Client: The target is Mini-ribonuclease 3 from an uncultured Romboutsia species, possibly just one domain of it: HKSAVKYVNAKAQATIIHNIENQLTEDELRIYKRGRNQKSHTSPKNADIIDYKHATGFEALIGYLYLDKNYERLDYIISEGIKIIENNM

The starting nanobody is: EVQLVESGGGLVQPGGSLRLSCAASGRTSSIYSMAWFRQAPGQEREFVAGIIILIGITLYADSVRGRFTNSRDNSKNTLYLQMNSLRAEDTAVYYCAASKKPLTSSTLRPENFDYWGQGTLVTVSS

Structure prediction before any mutation:
């Protein structure tokens, strides 16, 4: 039960980034890719590792925009993500 | 109907830590956003930290970023706020809030939350 909920969150974030990747600026794409490619000592050992990596990249992008105080862009990405996930439901 | 119950407040010295809990019960499947707000005497309620449940994103107010950590245990419908490096200015009643809408960074404001807990007092004093 707990594992299913965690995988849903990572899968959701991976789905979002896949759908909006072509809308990212060069700087945003760079930040996402850096987070996506970050190594982890405790990463999953199964097929979910790909979703986990994408989710990590997405979270890095969100954190970057928030620290940069780019709230207009951040709101856009969050709103698009919500629409994408709602349409998959 | 959703009920929110906060716990974990108390008296702590500056530099100390506390962990607040917010247990949600009732029709919790309708909750898409949860957040912590705080209110000091004579002040407006201010946003502390929030989570947009549908996409798993956590956002923090500038005043607490790096010191507070917001996390959620989905299996228990519980939101946690780990508060480290506490300062006198963190003294406030802390409220847990929940919304039936997936809010964004610009809409994490008190008027957009449908359910509120009764609050838990945090006092940071030497």
């Amino acid at each position: 039960h707990k594992s299913a909920v965690k995988y849903v969150n990572a899968k959701a974030q991976a789905t979002i980034i896949h759908n909006i990747e072509n809308q990212l600026t060069e700087d945003e794409l760079r930040i996402y890719k850096r987070g996506r490619n970050q190594k982890s000592h405790t990463s999953p050992k199964n097929a979910d590792i790909i979703d986990y990596k994408h989710a990590t990249g997405f979270e890095a992008l969100i954190g970057y925009l928030y620290l940069d105080k780019n709230y207009e862009r951040l709101d856009y990405i969050i709103s698009e993500g919500i629409k994408i996930i709602e349409n998959n439901m | 109907e959703v009920q929110l119950v906060e716990s974990g407040g108390g008296l702590v010295q500056p530099g100390g830590s506390l962990r607040l809990s917010c247990a949600a019960s009732g029709r919790t499947s309708s909750i898409y956003s949860m957040a912590w707000f705080r209110q000091a005497p004579g002040q407006e309620r201010e946003f502390v930290a929030g989570i947009i449940i549908l996409i798993g994103i956590t956002l923090y107010a500038d005043s607490v970023r790096g010191r507070f950590t917001n996390s959620r245990d989905n299996s228990k419908n519980t939101l946690y706020l780990q508060m480290n490096s506490l300062r006198a200015e963190d003294t406030a009643v802390y409220y847990c809030a929940a919304s039936k809408k997936p809010l964004t960074s610009s809409t994490l404001r008190p008027e957009n939350f449908d359910y509120w807990g009764q609050g838990t007092l945090v006092t940071v004093s030497s």

Where do they meet?

Consultant: On a helical, largely hydrophobic target surface that includes I16, F58, I62, Y66, I78, I82 and I85, with Q13 and D75 offering hydrogen bonds. The binder uses CDR2, CDR3 and nearby framework, and numbering is sequential along each chain. All structures and outcomes here come from prediction, not experiment. Each variant is compared with the reference, the best design so far.

Client: What does L59→H in CDR2 do?

Consultant: Predicted affinity is much lower. L59 lies against the target's Y66, and with histidine no reliable pose emerges. The more polar ring probably makes a poor partner for that tyrosine.

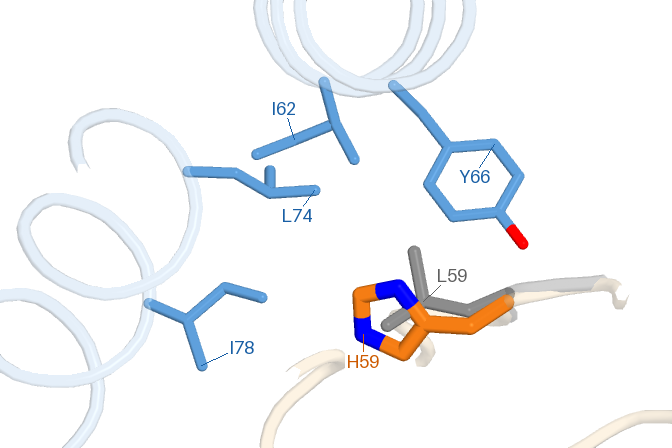
L59→H overlaid on the reference pose near I62, Y66, L74 and I78, with the old side chain gray, the new one orange and target residues blue. The close-ups each come from a single predicted structure, whose polar contacts are dashed; a bond that most other predictions lack is treated as absent in the text.

Client: And S105→A in CDR3?

Consultant: It is predicted to bind more tightly and becomes the reference. Alanine gives up serine's side-chain hydrogen bond to the target's D75, keeps the backbone one and gains contact with L74. A small nonpolar group seems to fit here.

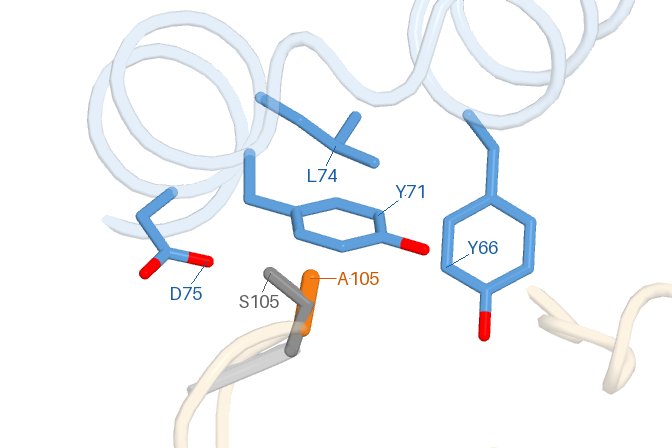
S105→A beside target residues Y66, Y71, L74 and D75.

Client: What about A105→D?

Consultant: That is a far poorer predicted binder, with no dependable pose. A carboxylate would sit beside the target's nonpolar L74 and acidic D75, plausibly unwelcome to both.

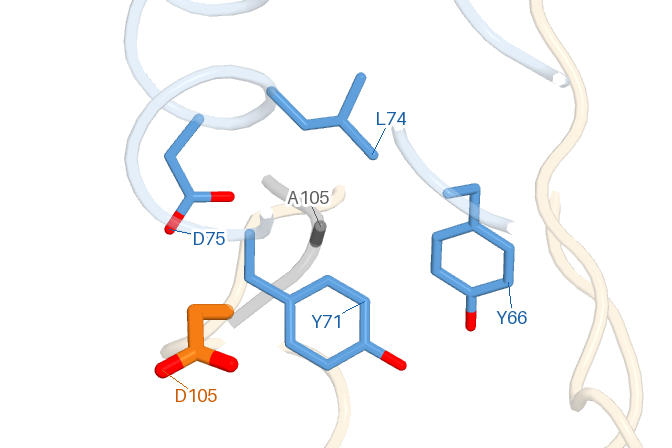
A105→D superimposed on the reference pose, with the target's Y66, Y71, L74 and D75.

Client: And T104→D, next door?

Consultant: It is predicted to weaken binding. Threonine hydrogen-bonds to the target's D75 and rests against I78. Aspartate loses those contacts and brings its negative charge close to D75, suggesting repulsion.

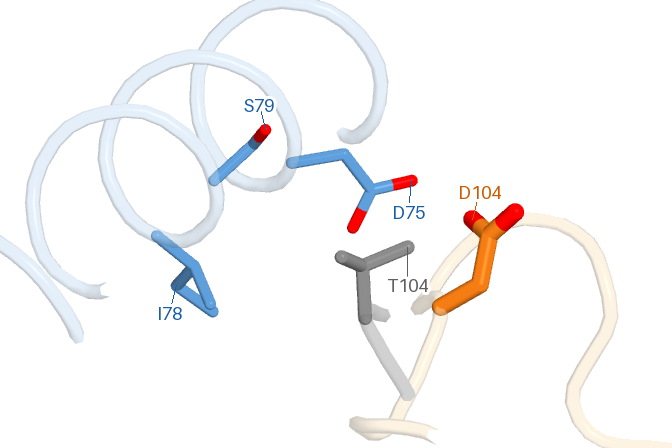
T104→D with the target's D75, I78 and S79.

Client: How does Y32→R in CDR1 fare?

Consultant: Predicted affinity is higher, so R32 is carried forward. Neither tyrosine nor arginine touches the target consistently, so the contacts don't explain the gain.

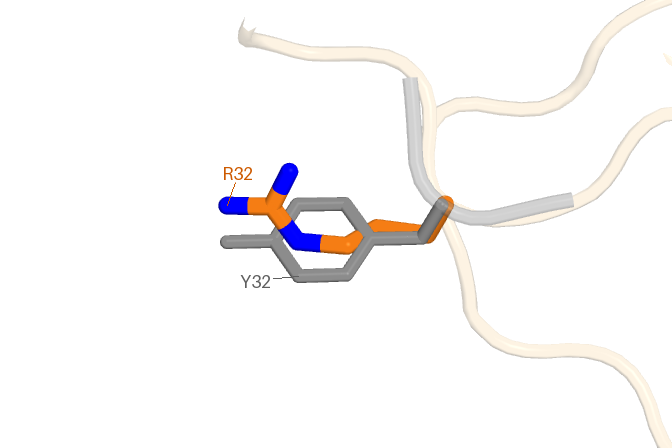
Y32→R, with no target residue close enough to draw.

Client: What about I53→L in CDR2?

Consultant: The mutation is predicted to be neutral and isn't kept. Isoleucine has no lasting target contact, and leucine only grazes the target's N9.

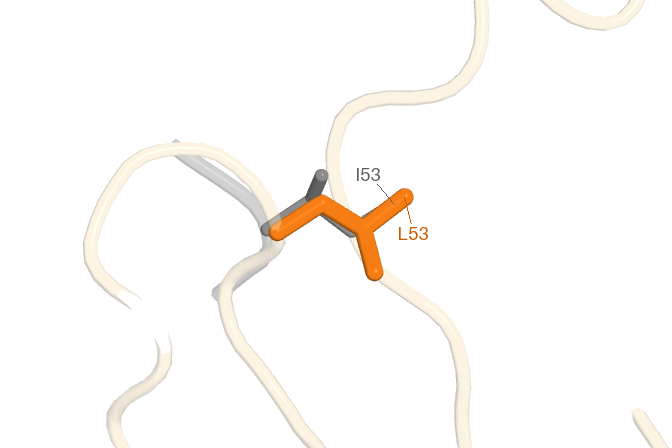
Y32's neighbouring loop, CDR2, at the I53→L mutation, with no target residue in drawing range.

Client: And L59→Q?

Consultant: It is predicted to bind much more weakly. Glutamine loses the packing on the target's Y66 and merely brushes I78, while the binder's L54 shifts from I82 to M89. Together with the histidine result, this suggests that position 59 needs hydrophobic contact.

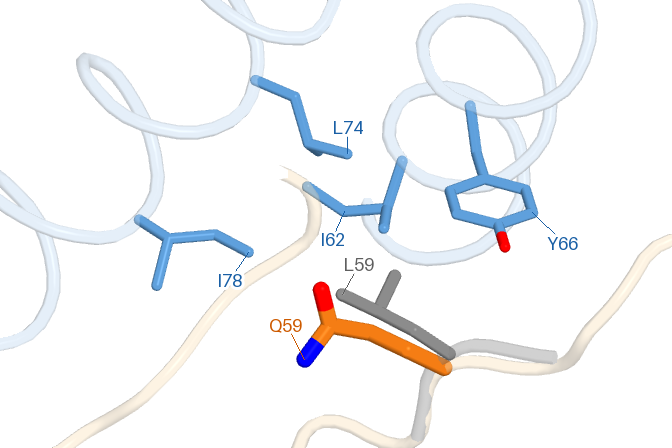
L59→Q among target residues I62, Y66, L74 and I78.

Client: What happens with G56→L in CDR2?

Consultant: Predicted affinity is far lower. Glycine's backbone hydrogen-bonds to the target's Q13, whereas leucine loses that bond and leans on N9. The binder's I55 gains contact with G81, but the loop may need glycine's small size or backbone freedom to meet Q13.

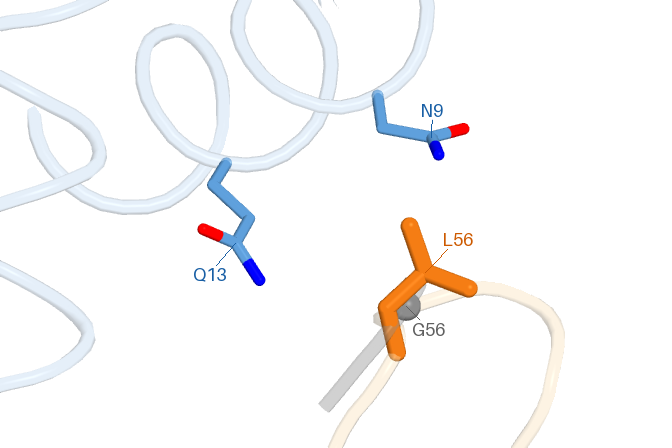
G56→L next to the target's N9 and Q13.

Client: And I52→L, in the same loop?

Consultant: Predicted affinity is about the same, so the reference stands. Isoleucine touches the target's I78 and I82, leucine only I78. The binder's L54 loses I82 and I85, while I55 gains G81 and Y60 makes a backbone hydrogen bond to Y66. These shifts may cancel out.

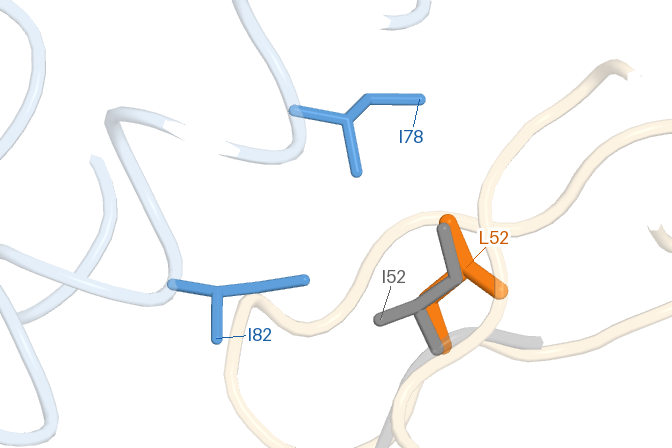
I52→L with the target's I78 and I82.

Client: What does P102→I in CDR3 do?

Consultant: It gives a poorer predicted binder. Both residues sit against the target's I82, so that contact doesn't account for the difference. Proline may help hold the loop in shape.

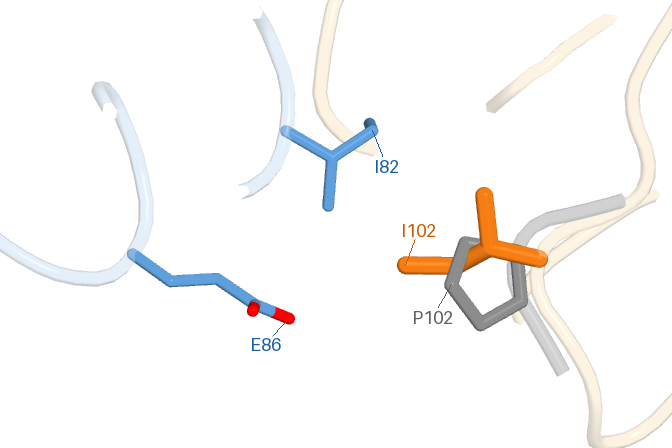
P102→I near the target's I82 and E86.

Client: And S106→T?

Consultant: It is predicted to be neutral, and serine stays. Serine hydrogen-bonds to the target's D75 through backbone and side chain. Threonine loses the backbone bond, but its hydroxyl still reaches D75, which may be enough.

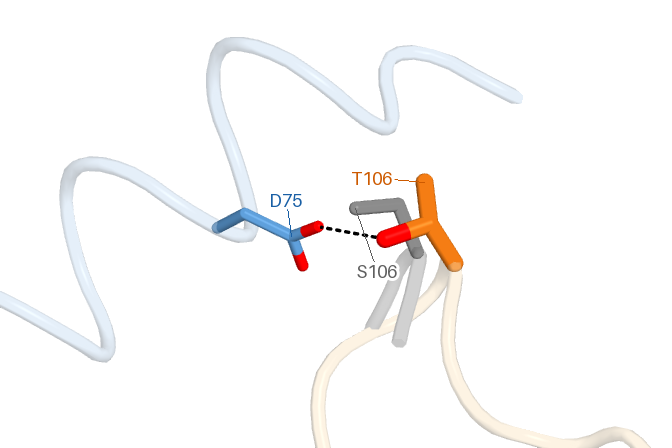
S106→T beside the target's D75.

Client: What about I52→E?

Consultant: This is predicted to strengthen binding, making it the new reference. Glutamate keeps contact with the target's I82 and gives up I78. Meanwhile, the binder's I57 picks up I78, I55 reaches I85, and R32 forms a salt bridge with the target's E86. The benefit may come from this rearrangement more than from any contact of glutamate itself.

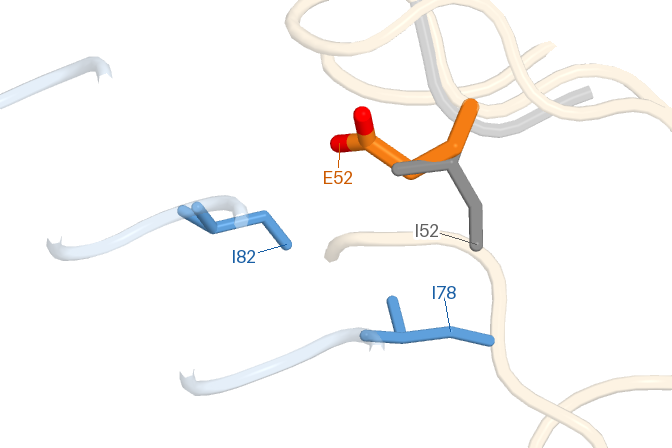
I52→E alongside target residues I78 and I82.

Client: How about S106→H?

Consultant: Predicted affinity is essentially unchanged, so it isn't adopted. Histidine preserves serine's hydrogen bonding to the target's D75 and adds packing on Y71. The position seems to tolerate different sizes when the side chain can donate a hydrogen bond.

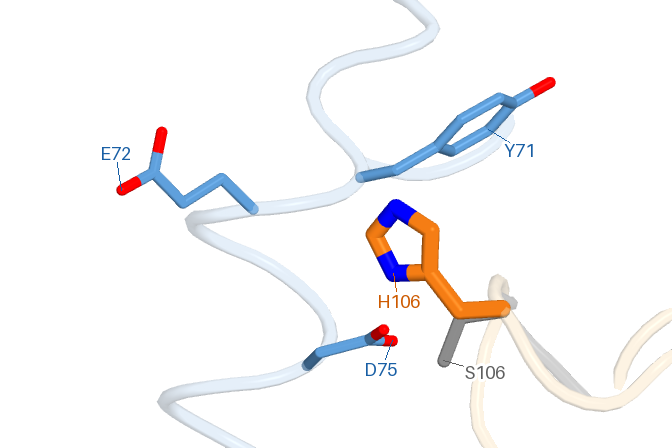
S106→H with the target's Y71, E72 and D75.

Client: And L103→Q in CDR3?

Consultant: The mutation is predicted to be deleterious. Leucine only skims the target's I78, and glutamine makes no persistent contact. The binder's I57 also loses I78, although T104 and A105 gain contacts. Leucine may support the packing around I78 indirectly.

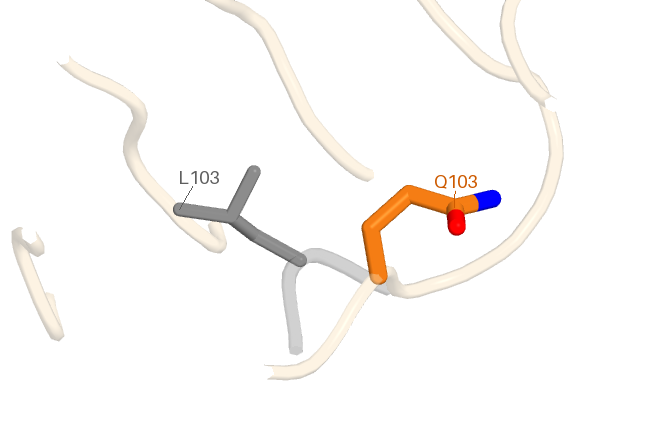
L103→Q, with no target residue near enough to show.

Client: What does L54→F in CDR2 do?

Consultant: It is predicted to bind far more weakly. Leucine nestles against the target's I82, I85 and E86. Phenylalanine keeps these and adds M89, but the binder's E52 loses I82. The larger ring may disturb how the loop sits, despite touching more of the target.

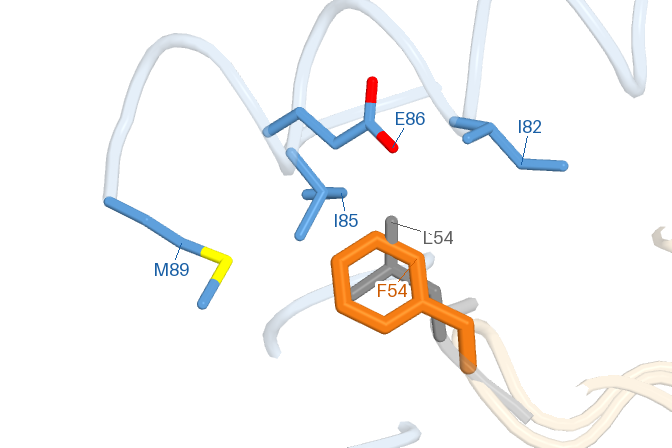
L54→F against the target's I82, I85, E86 and M89.

Client: And L54→D?

Consultant: Predicted affinity is again much lower, this time without a credible pose. Aspartate would place a charge against the target's isoleucines and near acidic E86. Both size and hydrophobicity seem to matter at 54.

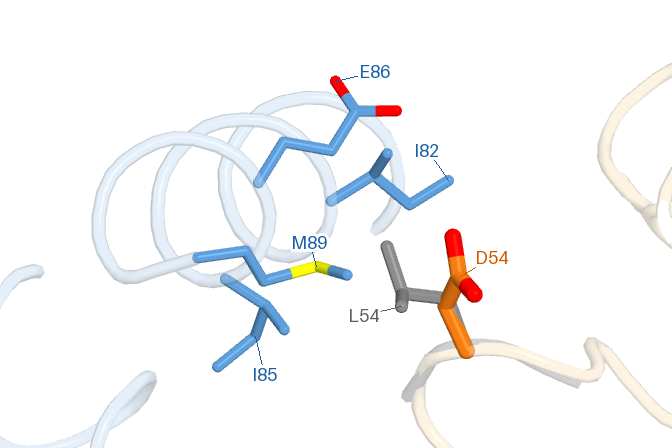
L54→D laid over the reference pose, with target residues I82, I85, E86 and M89.

Client: What about I55→T?

Consultant: It is a better predicted binder and takes over as the reference. Threonine retains the target's I16 and I82 and gains G81, while losing I85 and the backbone hydrogen bond to Q13. The binder's A105 also gains Y66 and L74. A smaller branched side chain may let the loops settle more closely.

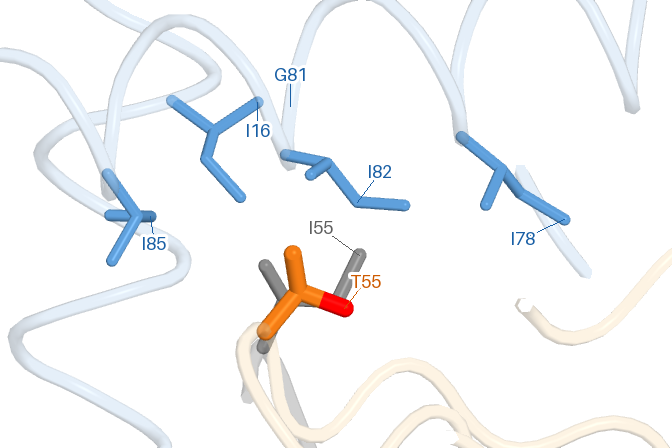
I55→T amid the target's I16, I78, G81, I82 and I85.

Client: And A105→H?

Consultant: That is predicted to weaken binding. Alanine fits against the target's Y66, Y71 and L74. Histidine keeps Y71 and the backbone bond to D75 but loses Y66 and L74, and the binder's L108 also leaves Y66. The ring is probably too bulky.

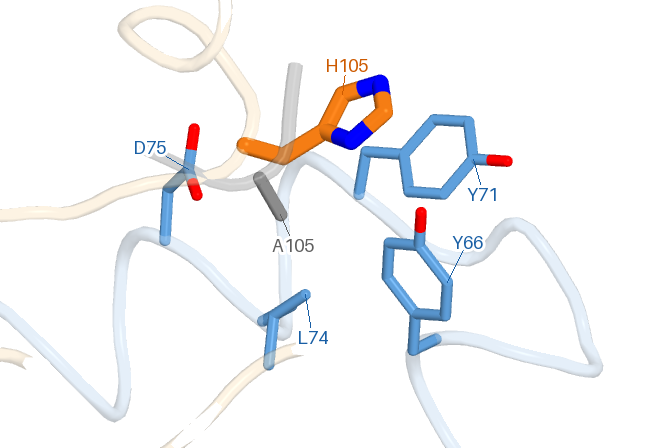
A105→H near target residues Y66, Y71, L74 and D75.

Client: Which design comes out best overall?

Consultant: The one carrying Y32→R, I52→E, I55→T and S105→A. Its predicted affinity is far higher than that of the start, and its interface is modelled with confidence. The sequence is: EVQLVESGGGLVQPGGSLRLSCAASGRTSSIRSMAWFRQAPGQEREFVAGIEILTGITLYADSVRGRFTNSRDNSKNTLYLQMNSLRAEDTAVYYCAASKKPLTASTLRPENFDYWGQGTLVTVSS

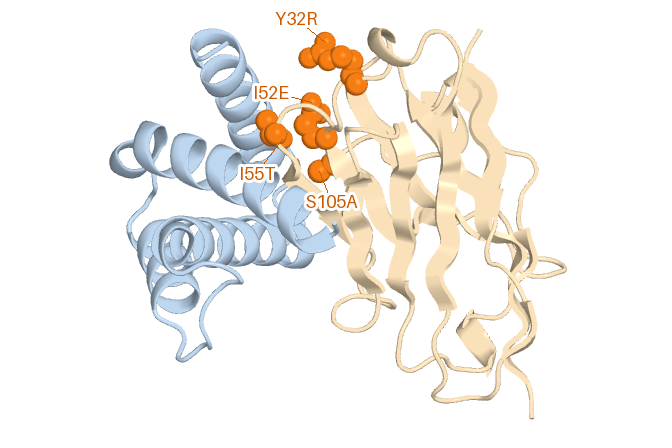
The final complex, with the target pale blue, the binder pale orange and side chains that differ from the start as orange spheres.

Client: So what does this target want from a binder?

Consultant: The predictions favor closely fitting nonpolar contacts, with hydrogen bonds to the target's Q13 and D75. In CDR2, that means leucine at 54 against I82 and I85, leucine at 59 against Y66, and glycine at 56 for the backbone bond to Q13. The binder's I57, never varied, covers F58, I62 and I78. Threonine at 55 and glutamate at 52 are favored over isoleucine, so not every contact needs a hydrophobic residue. Arginine is favored at 32, though its salt bridge to E86 isn't part of the final interface.

In CDR3, the predictions favor proline at 102, leucine at 103, threonine at 104, a small nonpolar alanine at 105 and a hydrogen-bond donor at 106 facing D75. They argue against aspartate at 54, 104 or 105, near the target's acidic residues, against polar replacements at 59 or 103, and against extra bulk at 54, 56 or 105.